# Reshaping a minibinder against a Rap1a immunity protein

The target was a Rap1a immunity protein domain-containing protein from a Gammaproteobacteria bacterium, and the binder was a helical minibinder of 92 residues.

Target sequence: MRVTGKSIALVAALSAAPAMAAEQVATTADLLALCSVTVEDPAYPAAMGFCLGYIDAALDYHAAISAGPNNHPVTCPDDSITREEVVQVFVQASKTSAGLPGNEAPVEGVMRAVYEKWPCSGQ

Starting design: MEDFEKDIKELILILFKIIYYKYYLELYLQHLIKKKGMNEEEAKKEVKKEMDKIFEEMKKEFPEEFNKLIEEIKEKIEERLEKELKKELKKS

In silico complex, binder last:
Amino acid sequence: MRVTGKSIALVAALSAAPAMAAEQVATTADLLALCSVTVEDPAYPAAMGFCLGYIDAALDYHAAISAGPNNHPVTCPDDSITREEVVQVFVQASKTSAGLPGNEAPVEGVMRAVYEKWPCSGQ
Amino acid sequence: MEDFEKDIKELILILFKIIYYKYYLELYLQHLIKKKGMNEEEAKKEVKKEMDKIFEEMKKEFPEEFNKLIEEIKEKIEERLEKELKKELKKS
Repeated sequence: MRVTGKSIALVAALSAAPAMAAEQVATTADLLALCSVTVEDPAYPAAMGFCLGYIDAALDYHAAISAGPNNHPVTCPDDSITREEVVQVFVQASKTSAGLPGNEAPVEGVMRAVYEKWPCSGQ
Repeated sequence: MEDFEKDIKELILILFKIIYYKYYLELYLQHLIKKKGMNEEEAKKEVKKEMDKIFEEMKKEFPEEFNKLIEEIKEKIEERLEKELKKELKKS
């Protein structure tokens, strides 16, 4: 059961049991729960750290696979966009009427959010 | 085939955890200064304790052959945290 309370306990366990992190953040909904923890929550450093790390890695991988002359990037944010801004875009996308499919892999949710926010020209 | 994919997955997990721990420790440092009101020396000591604990646990989690890599990255994260500490104190 990955309801709100379980997600917070999971984040605390990530600090104590690092090998389990990937298996316990299996879906977009799981990642969204971590990215939505507020700065007032004592779990914030661990939860937001995981959130930022995941999104940073996903965007770095996307940049690497999009670099070839025959490849097309999915999203085209300008150079000034920070990882923190991407987190907020991801969280806000889940609140729109379109929402984010919670059952998808976390990277799918992240990429949907950034695609909608920063579409490439000529799409 | 399962053993090869498991080895690749372990390396990916190490790299991801390193990125995660970098952000975690930076946010923990900010928390100690902003919410707990710690000075530079207090915050540095607390972050060092947390970092040592995390990296020792990480070395137990992964095969011994990754220990050298984990230590080298710990040193890089320490250097980054020193820069972040100076940034936070400059703001106050």

The starting design laid its first helix against a helical stretch of the target. Binder F16 rested on target F50, and binder I19 on target G53. Binder Y20 covered target A46, G49 and F50, while binder Y23 lay across target G49, L52, G53 and D56, hydrogen-bonding to D56. Further along, binder Y24 met target P45 and A46, and binder L27 met target Y44, P45 and M48. Binder Y21 touched P18 in a target loop.

Every structure and outcome here is a prediction, with no experimental measurement behind it. Each trial changed binder residues in the best design so far and was compared with that design.

## Trial 1: Y24M and E61D

With Y24M and E61D, predicted affinity fell. The variant could not be placed reliably on the target. Binder Y24 had covered target P45 and A46, whereas E61, on the second helix, only grazed target A19. Losing a flat ring against proline was the likelier cause, though the changes were not separated.

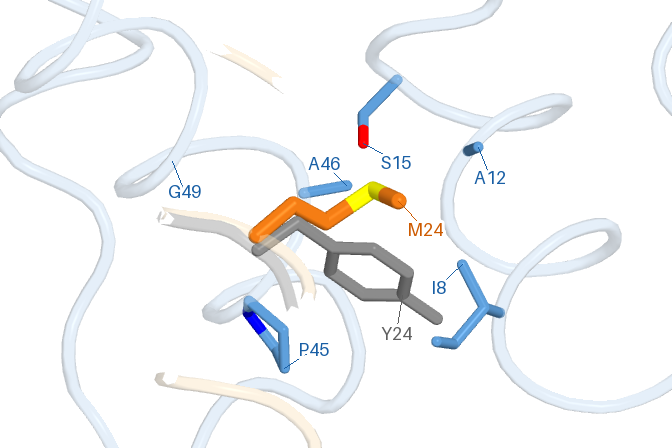
Y24M near target P45, A46 and G49, with the old side chain gray, the new one orange and target residues blue. Only one of the repeated predictions is pictured each time, with dashes for its possible hydrogen bonds; some don't hold up in repeat predictions, and the text doesn't count them.

## Trial 2: L13R and K17E

L13R and K17E left predicted affinity about the same. Binder L13 had no steady contact, and arginine only brushed target A19. At binder position 17, glutamate turned a glancing contact with that alanine into packing and a backbone hydrogen bond. The pose shifted without a net benefit, so neither change was kept.

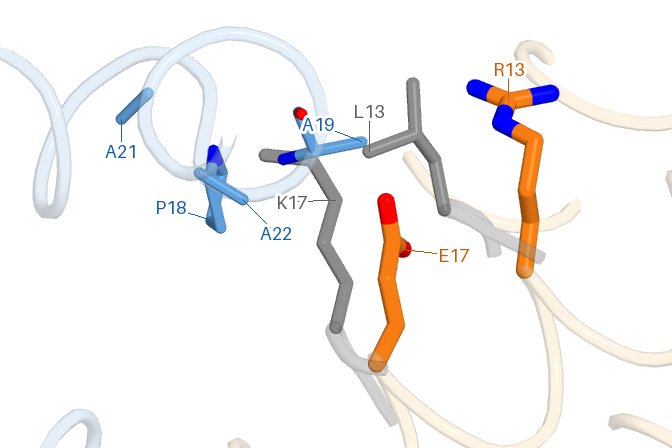
K17E and L13R beside target P18, A19, A21 and A22.

## Trial 3: Y20L and Y23Q

Predicted affinity fell sharply with Y20L and Y23Q, and no dependable pose emerged. The two tyrosines had covered the target helix from A46 to D56. Glycines such as target G49 and G53 leave backbone exposed for a ring to lie on, a surface that leucine and glutamine probably covered less well.

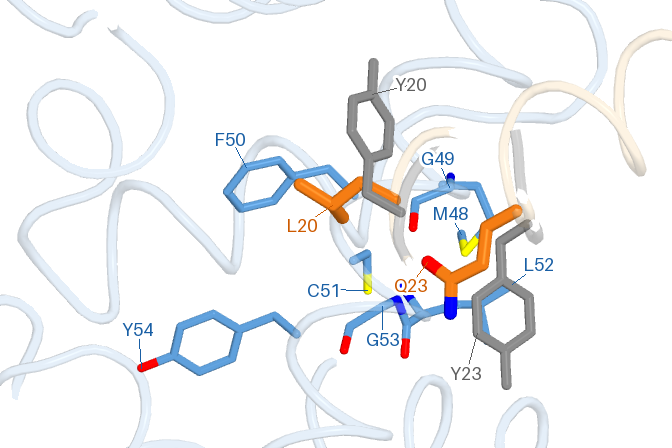
Y23Q and Y20L, overlaid on the earlier pose, near target G49, F50, L52 and G53.

## Trial 4: F16Y and L27F

Combining F16Y with L27F brought a large fall in predicted affinity. The binding position became uncertain. One change added a hydroxyl to the ring lying on target F50, and the other put a bulky ring where leucine had fitted against target Y44, P45 and M48. Either could have crowded the interface.

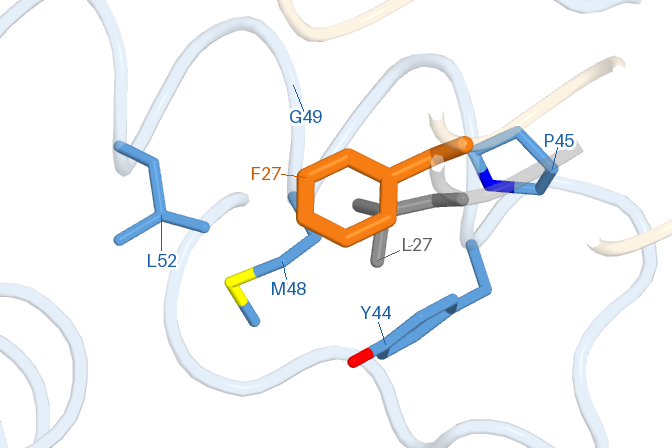
L27F among target Y44, P45, M48 and L52.

## Trial 5: Y28F and E61Q

Y28F and E61Q made little difference to predicted affinity. Binder residue 28 skimmed target P45 with or without its hydroxyl, and residue 61 lost its faint contact with target A19. Both seemed peripheral, and the starting design remained the best design so far.

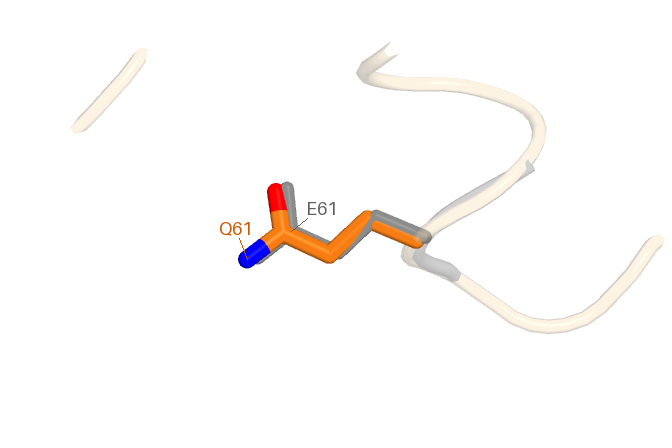
E61Q, with the old binder overlaid on the new pose and no target residue near enough to draw.

## Trial 6: H31R and A43V

Predicted affinity rose with H31R and A43V. Binder H31 had made no steady contact, but in a shifted pose arginine hydrogen-bonded to the backbone of target V39 and D41 and packed against P42 and P45. Its length and hydrogen-bond donors suit a loop with exposed carbonyls. Binder residue 43 had no steady contact before or after, making arginine the likelier contributor. Both changes were carried forward.

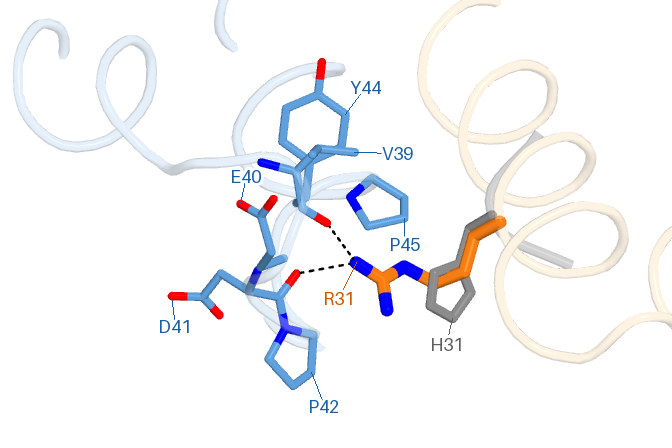
H31R beside target V39, D41, P42 and P45.

## Trial 7: Y24L and E61Q

Y24L with E61Q sent predicted affinity down steeply, leaving no trustworthy pose. Binder Y24 had by then been touching target P18 as well as P45 and A46. Since E61Q had been tolerated in trial 5, suspicion fell on leucine, which probably could not span that patch.

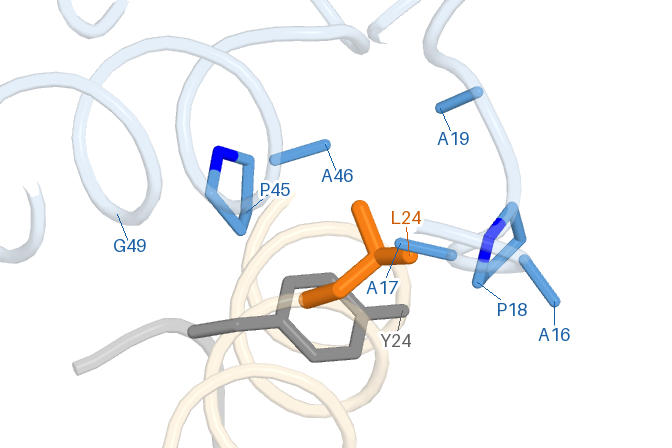
Y24L, overlaid on the earlier pose, near target P18, P45 and A46.

## Trial 8: Y21H and L27M

A large fall in predicted affinity followed Y21H and L27M. The variant found no convincing placement. Binder Y21 had hydrogen-bonded to the backbone of target L14, which the shorter histidine might not reach. Methionine offered target Y44, P45 and M48 a more flexible partner than leucine. This trial alone could not divide the blame.

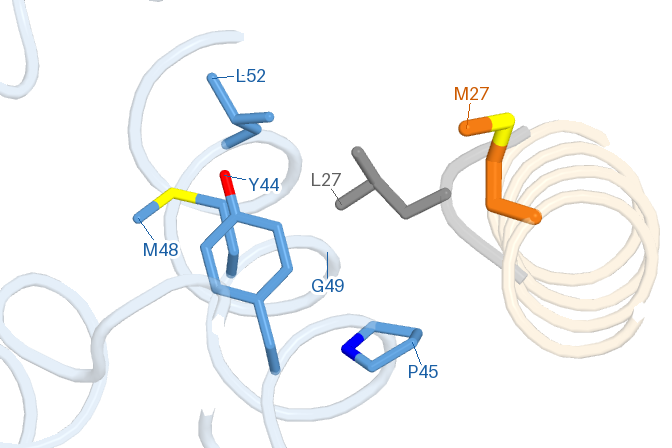
L27M, overlaid on the earlier pose, near target Y44, P45 and M48.

## Trial 9: F16Y and R31L

Under F16Y and R31L, predicted affinity fell heavily, and the pose was unresolved. A leucine side chain cannot form arginine's hydrogen bonds to target V39 and D41. F16Y again brought a polar group to the nonpolar contact with target F50, so both changes were plausible liabilities.

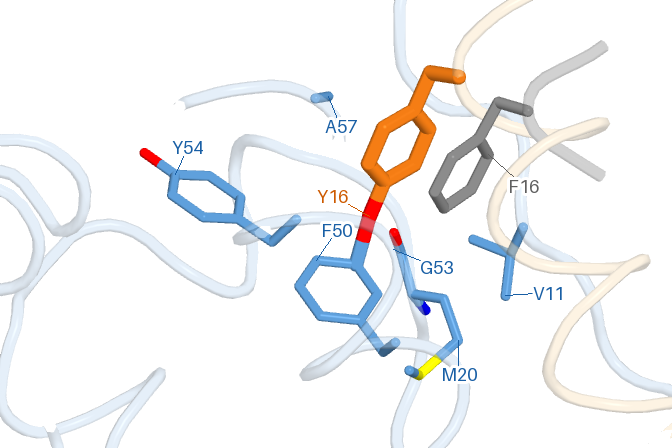
F16Y near target F50, G53, Y54 and A57.

## Trial 10: Y20W and L27M

Y20W and L27M lowered predicted affinity. Tryptophan kept target G49 and F50 while trading A17 for P18 and A22, and methionine added target L52 to leucine's partners. The pose shifted, with binder Y28 and R31 also gaining contacts. These additions did not explain the fall, and the trial 6 design stayed ahead.

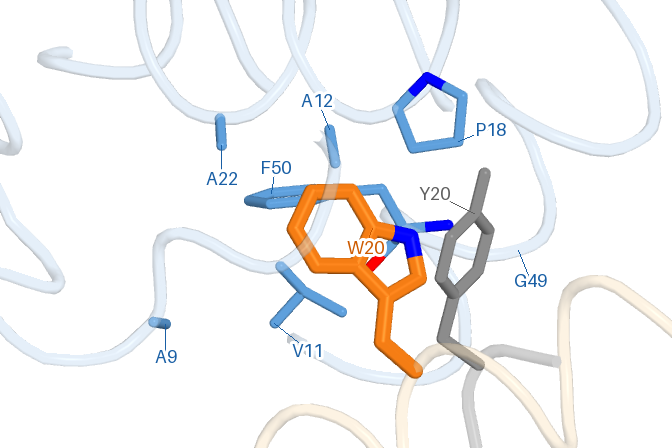
Y20W near target P18, A22, G49 and F50.

## Trial 11: Y23V and R31G

Predicted affinity fell a long way with Y23V and R31G. No reliable complex was modelled. Valine lacks the reach and hydroxyl that had linked binder Y23 to target D56, while glycine removed the side chain holding the target loop at V39 and D41. Glycine may also have loosened the binder's helix.

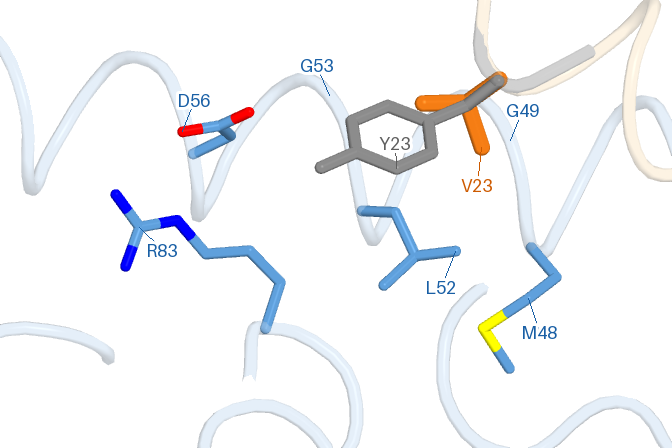
Y23V, overlaid on the earlier pose, near target G49, L52, G53 and D56.

## Trial 12: L27I and R31Y

The pairing of L27I and R31Y cut predicted affinity severely, with no settled pose. Isoleucine branches nearer the backbone than leucine and may have fitted target Y44, P45 and M48 poorly. Tyrosine, although long, was unlikely to reproduce arginine's hydrogen bonds to the target loop.

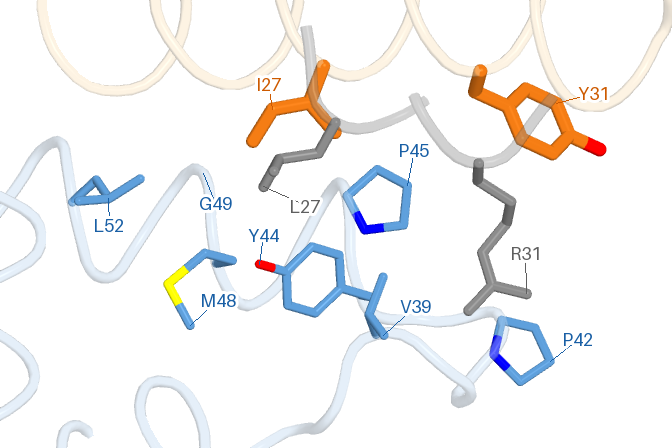
L27I and R31Y near target V39, P42, Y44, P45 and M48.

## Trial 13: F16E and K17F

With F16E and K17F came a steep fall in predicted affinity. The binder's placement was again doubtful. Glutamate put a charge where a ring had met target F50, and phenylalanine could not supply lysine's hydrogen bond to the backbone of target L14. Because position 17 had accepted glutamate earlier, F16E was perhaps the greater problem.

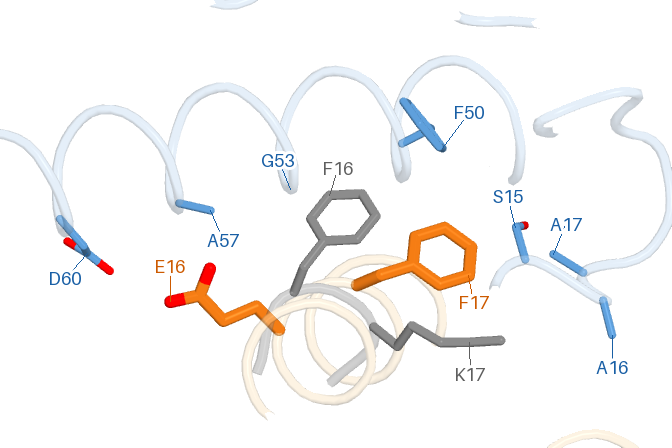
K17F and F16E, overlaid on the earlier pose, near target A16, A17, F50 and G53.

## Trial 14: L15H and I19K

L15H and I19K raised predicted affinity by a large margin. Binder L15 had lacked a steady contact, whereas histidine packed against target A57, D60 and Y61 and hydrogen-bonded to Y61. Lysine kept isoleucine's packing on target G53 and D56, added A57, and formed salt bridges with D56 and D60. Binder I12 also reached target Y61, and binder Y20 hydrogen-bonded to the backbone of target P18.

Polar side chains apparently suited this acidic end of the site, although their separate contributions were unknown. The variant became the best design so far.

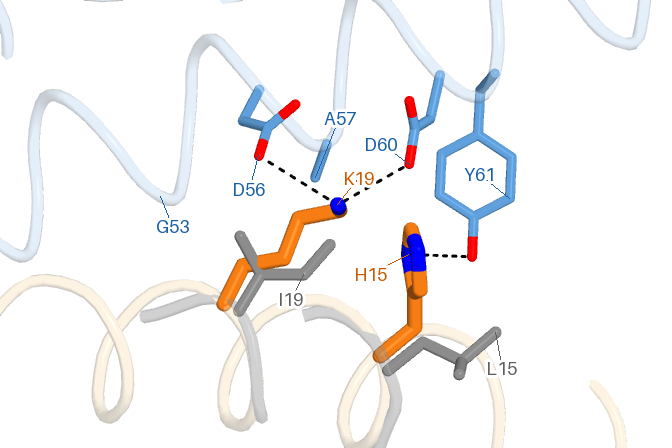
I19K and L15H against target G53, D56, A57, D60 and Y61.

## Trial 15: Y20F and K35I

Predicted affinity held about level with Y20F and K35I. Phenylalanine lost the hydrogen bond and packing with target P18 but kept G49 and F50 and added A46, suggesting that the ring mattered more than its hydroxyl. Binder residue 35 barely reached target V39 in either form. Small contact gains and losses occurred elsewhere, and neither change was retained.

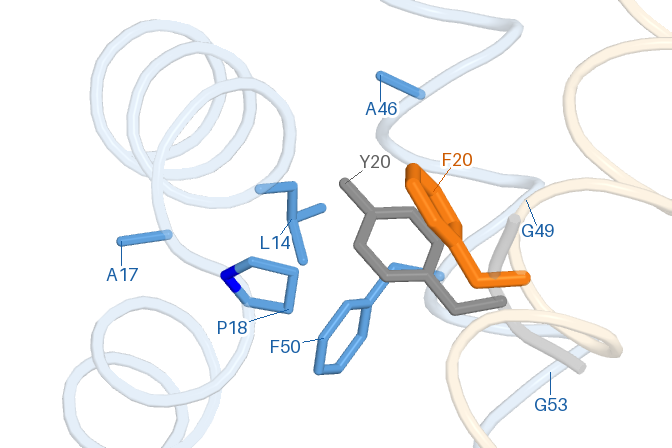
Y20F near target P18, A46, G49 and F50.

## Trial 16: Y20W and L27M

On the trial 14 design, Y20W and L27M left predicted affinity essentially unchanged. Tryptophan gave up the hydrogen bond to target P18 but added packing on L14 and A22, and methionine again reached target L52. The same pair had been harmful in trial 10, so the contacts of binder H15 and K19 may have made the interface more forgiving. The pair was not adopted.

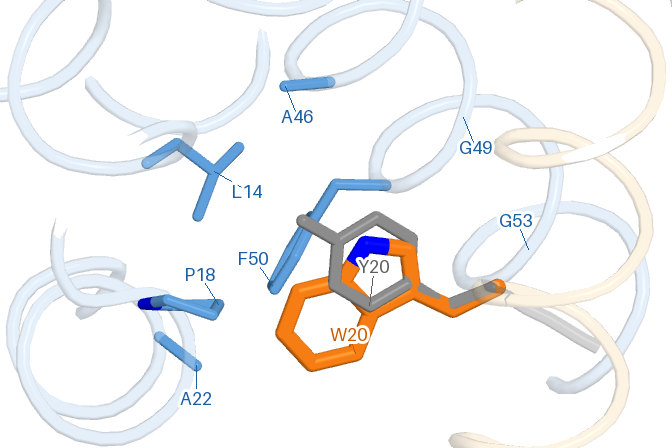
Y20W near target L14, P18, A22, G49 and F50.

## Trial 17: K19V and Y24W

K19V together with Y24W made predicted affinity fall sharply. Valine still touched target G53 and D56 but lost A57 and the salt bridges. Tryptophan kept target P45 and A46 but lost P18, and in the shifted pose binder Y20 lost its hydrogen bond to that proline. The missing charge probably hurt, and the larger ring did not make up for it.

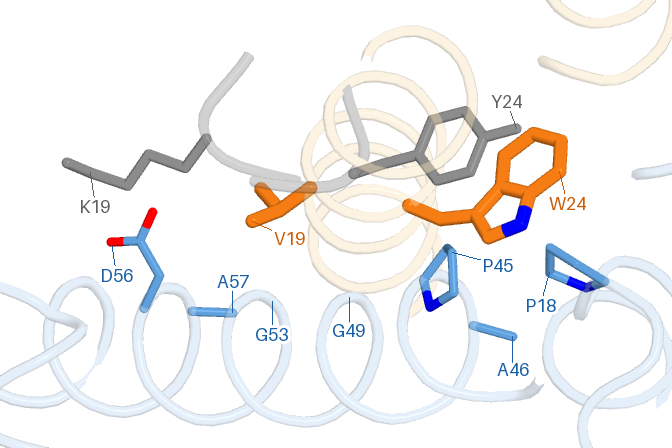
Y24W and K19V near target P18, P45, A46, G53 and D56.

## Trial 18: K19A and Y24L

Predicted affinity fell far with K19A and Y24L, and no credible pose remained. Alanine could not form salt bridges with target D56 and D60, while leucine again removed the ring over target P18, P45 and A46. Both ends of the interface were probably weakened.

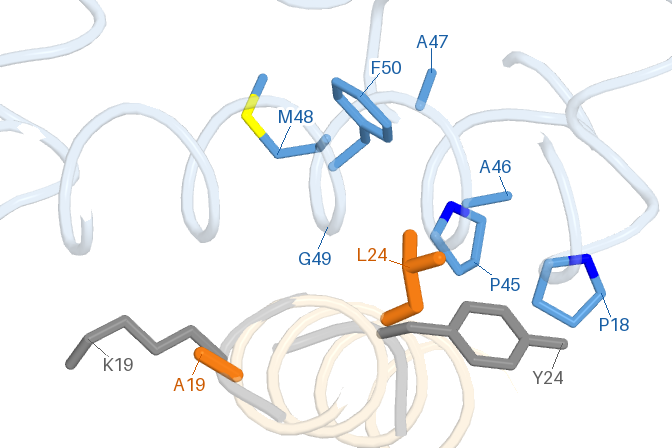
K19A and Y24L, overlaid on the earlier pose, with target P18, P45, A46 and G49.

## Trial 19: Y23S and E50D

Y23S and E50D produced a large fall in predicted affinity. Serine kept none of tyrosine's contacts with target G49, L52, G53 and D56, while binder residue 50 lost only a slight touch on target P18. The pose moved, and the hydrogen bonds from binder H15 and Y20 disappeared. Losing the central ring seemed the main cause.

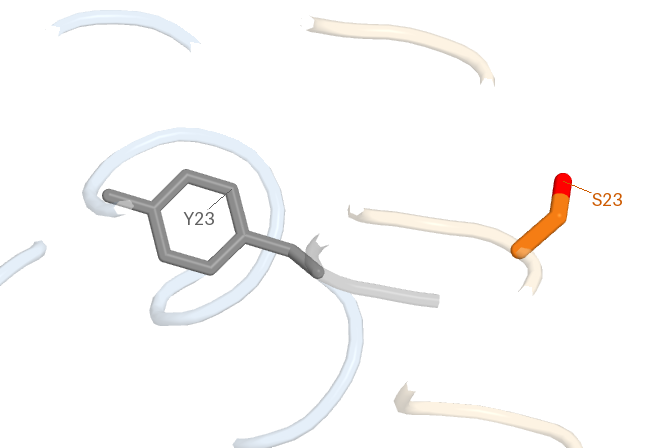
Y23S, with the old binder overlaid on the new pose and no target residue near enough to draw.

## The best design and what the target wants

The best design came from trial 14 and carried L15H, I19K, H31R and A43V. Its predicted affinity was far above that of the start, and its interface was modelled with confidence.

Final design: MEDFEKDIKELILIHFKIKYYKYYLELYLQRLIKKKGMNEEEVKKEVKKEMDKIFEEMKKEFPEEFNKLIEEIKEKIEERLEKELKKELKKS

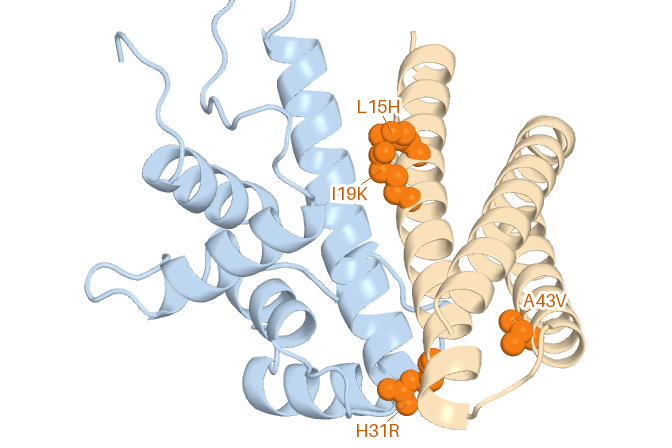
The final complex, with the target pale blue, the binder pale orange and the changed side chains as orange spheres.

The predictions favored a helix with an aromatic centre and polar ends. In the centre, they favored binder F16 against target F50, Y23 across target G49 to D56, and Y24 over target P18, P45 and A46. Every variant that replaced one of these did worse, though always alongside a second change. Binder position 20 accepted other aromatic rings once H15 and K19 were present, and position 27 accepted methionine there, but neither improved on tyrosine and leucine.

At one end, the predictions favored binder K19 for target D56 and D60, with H15 hydrogen-bonding to target Y61. At the other, they favored binder R31 reaching the loop backbone at target V39 and D41. They argued against shrinking the central rings, adding polarity at binder position 16, or stripping the charged side chains from positions 19 and 31. Extra contacts alone did not guarantee a rise in predicted affinity.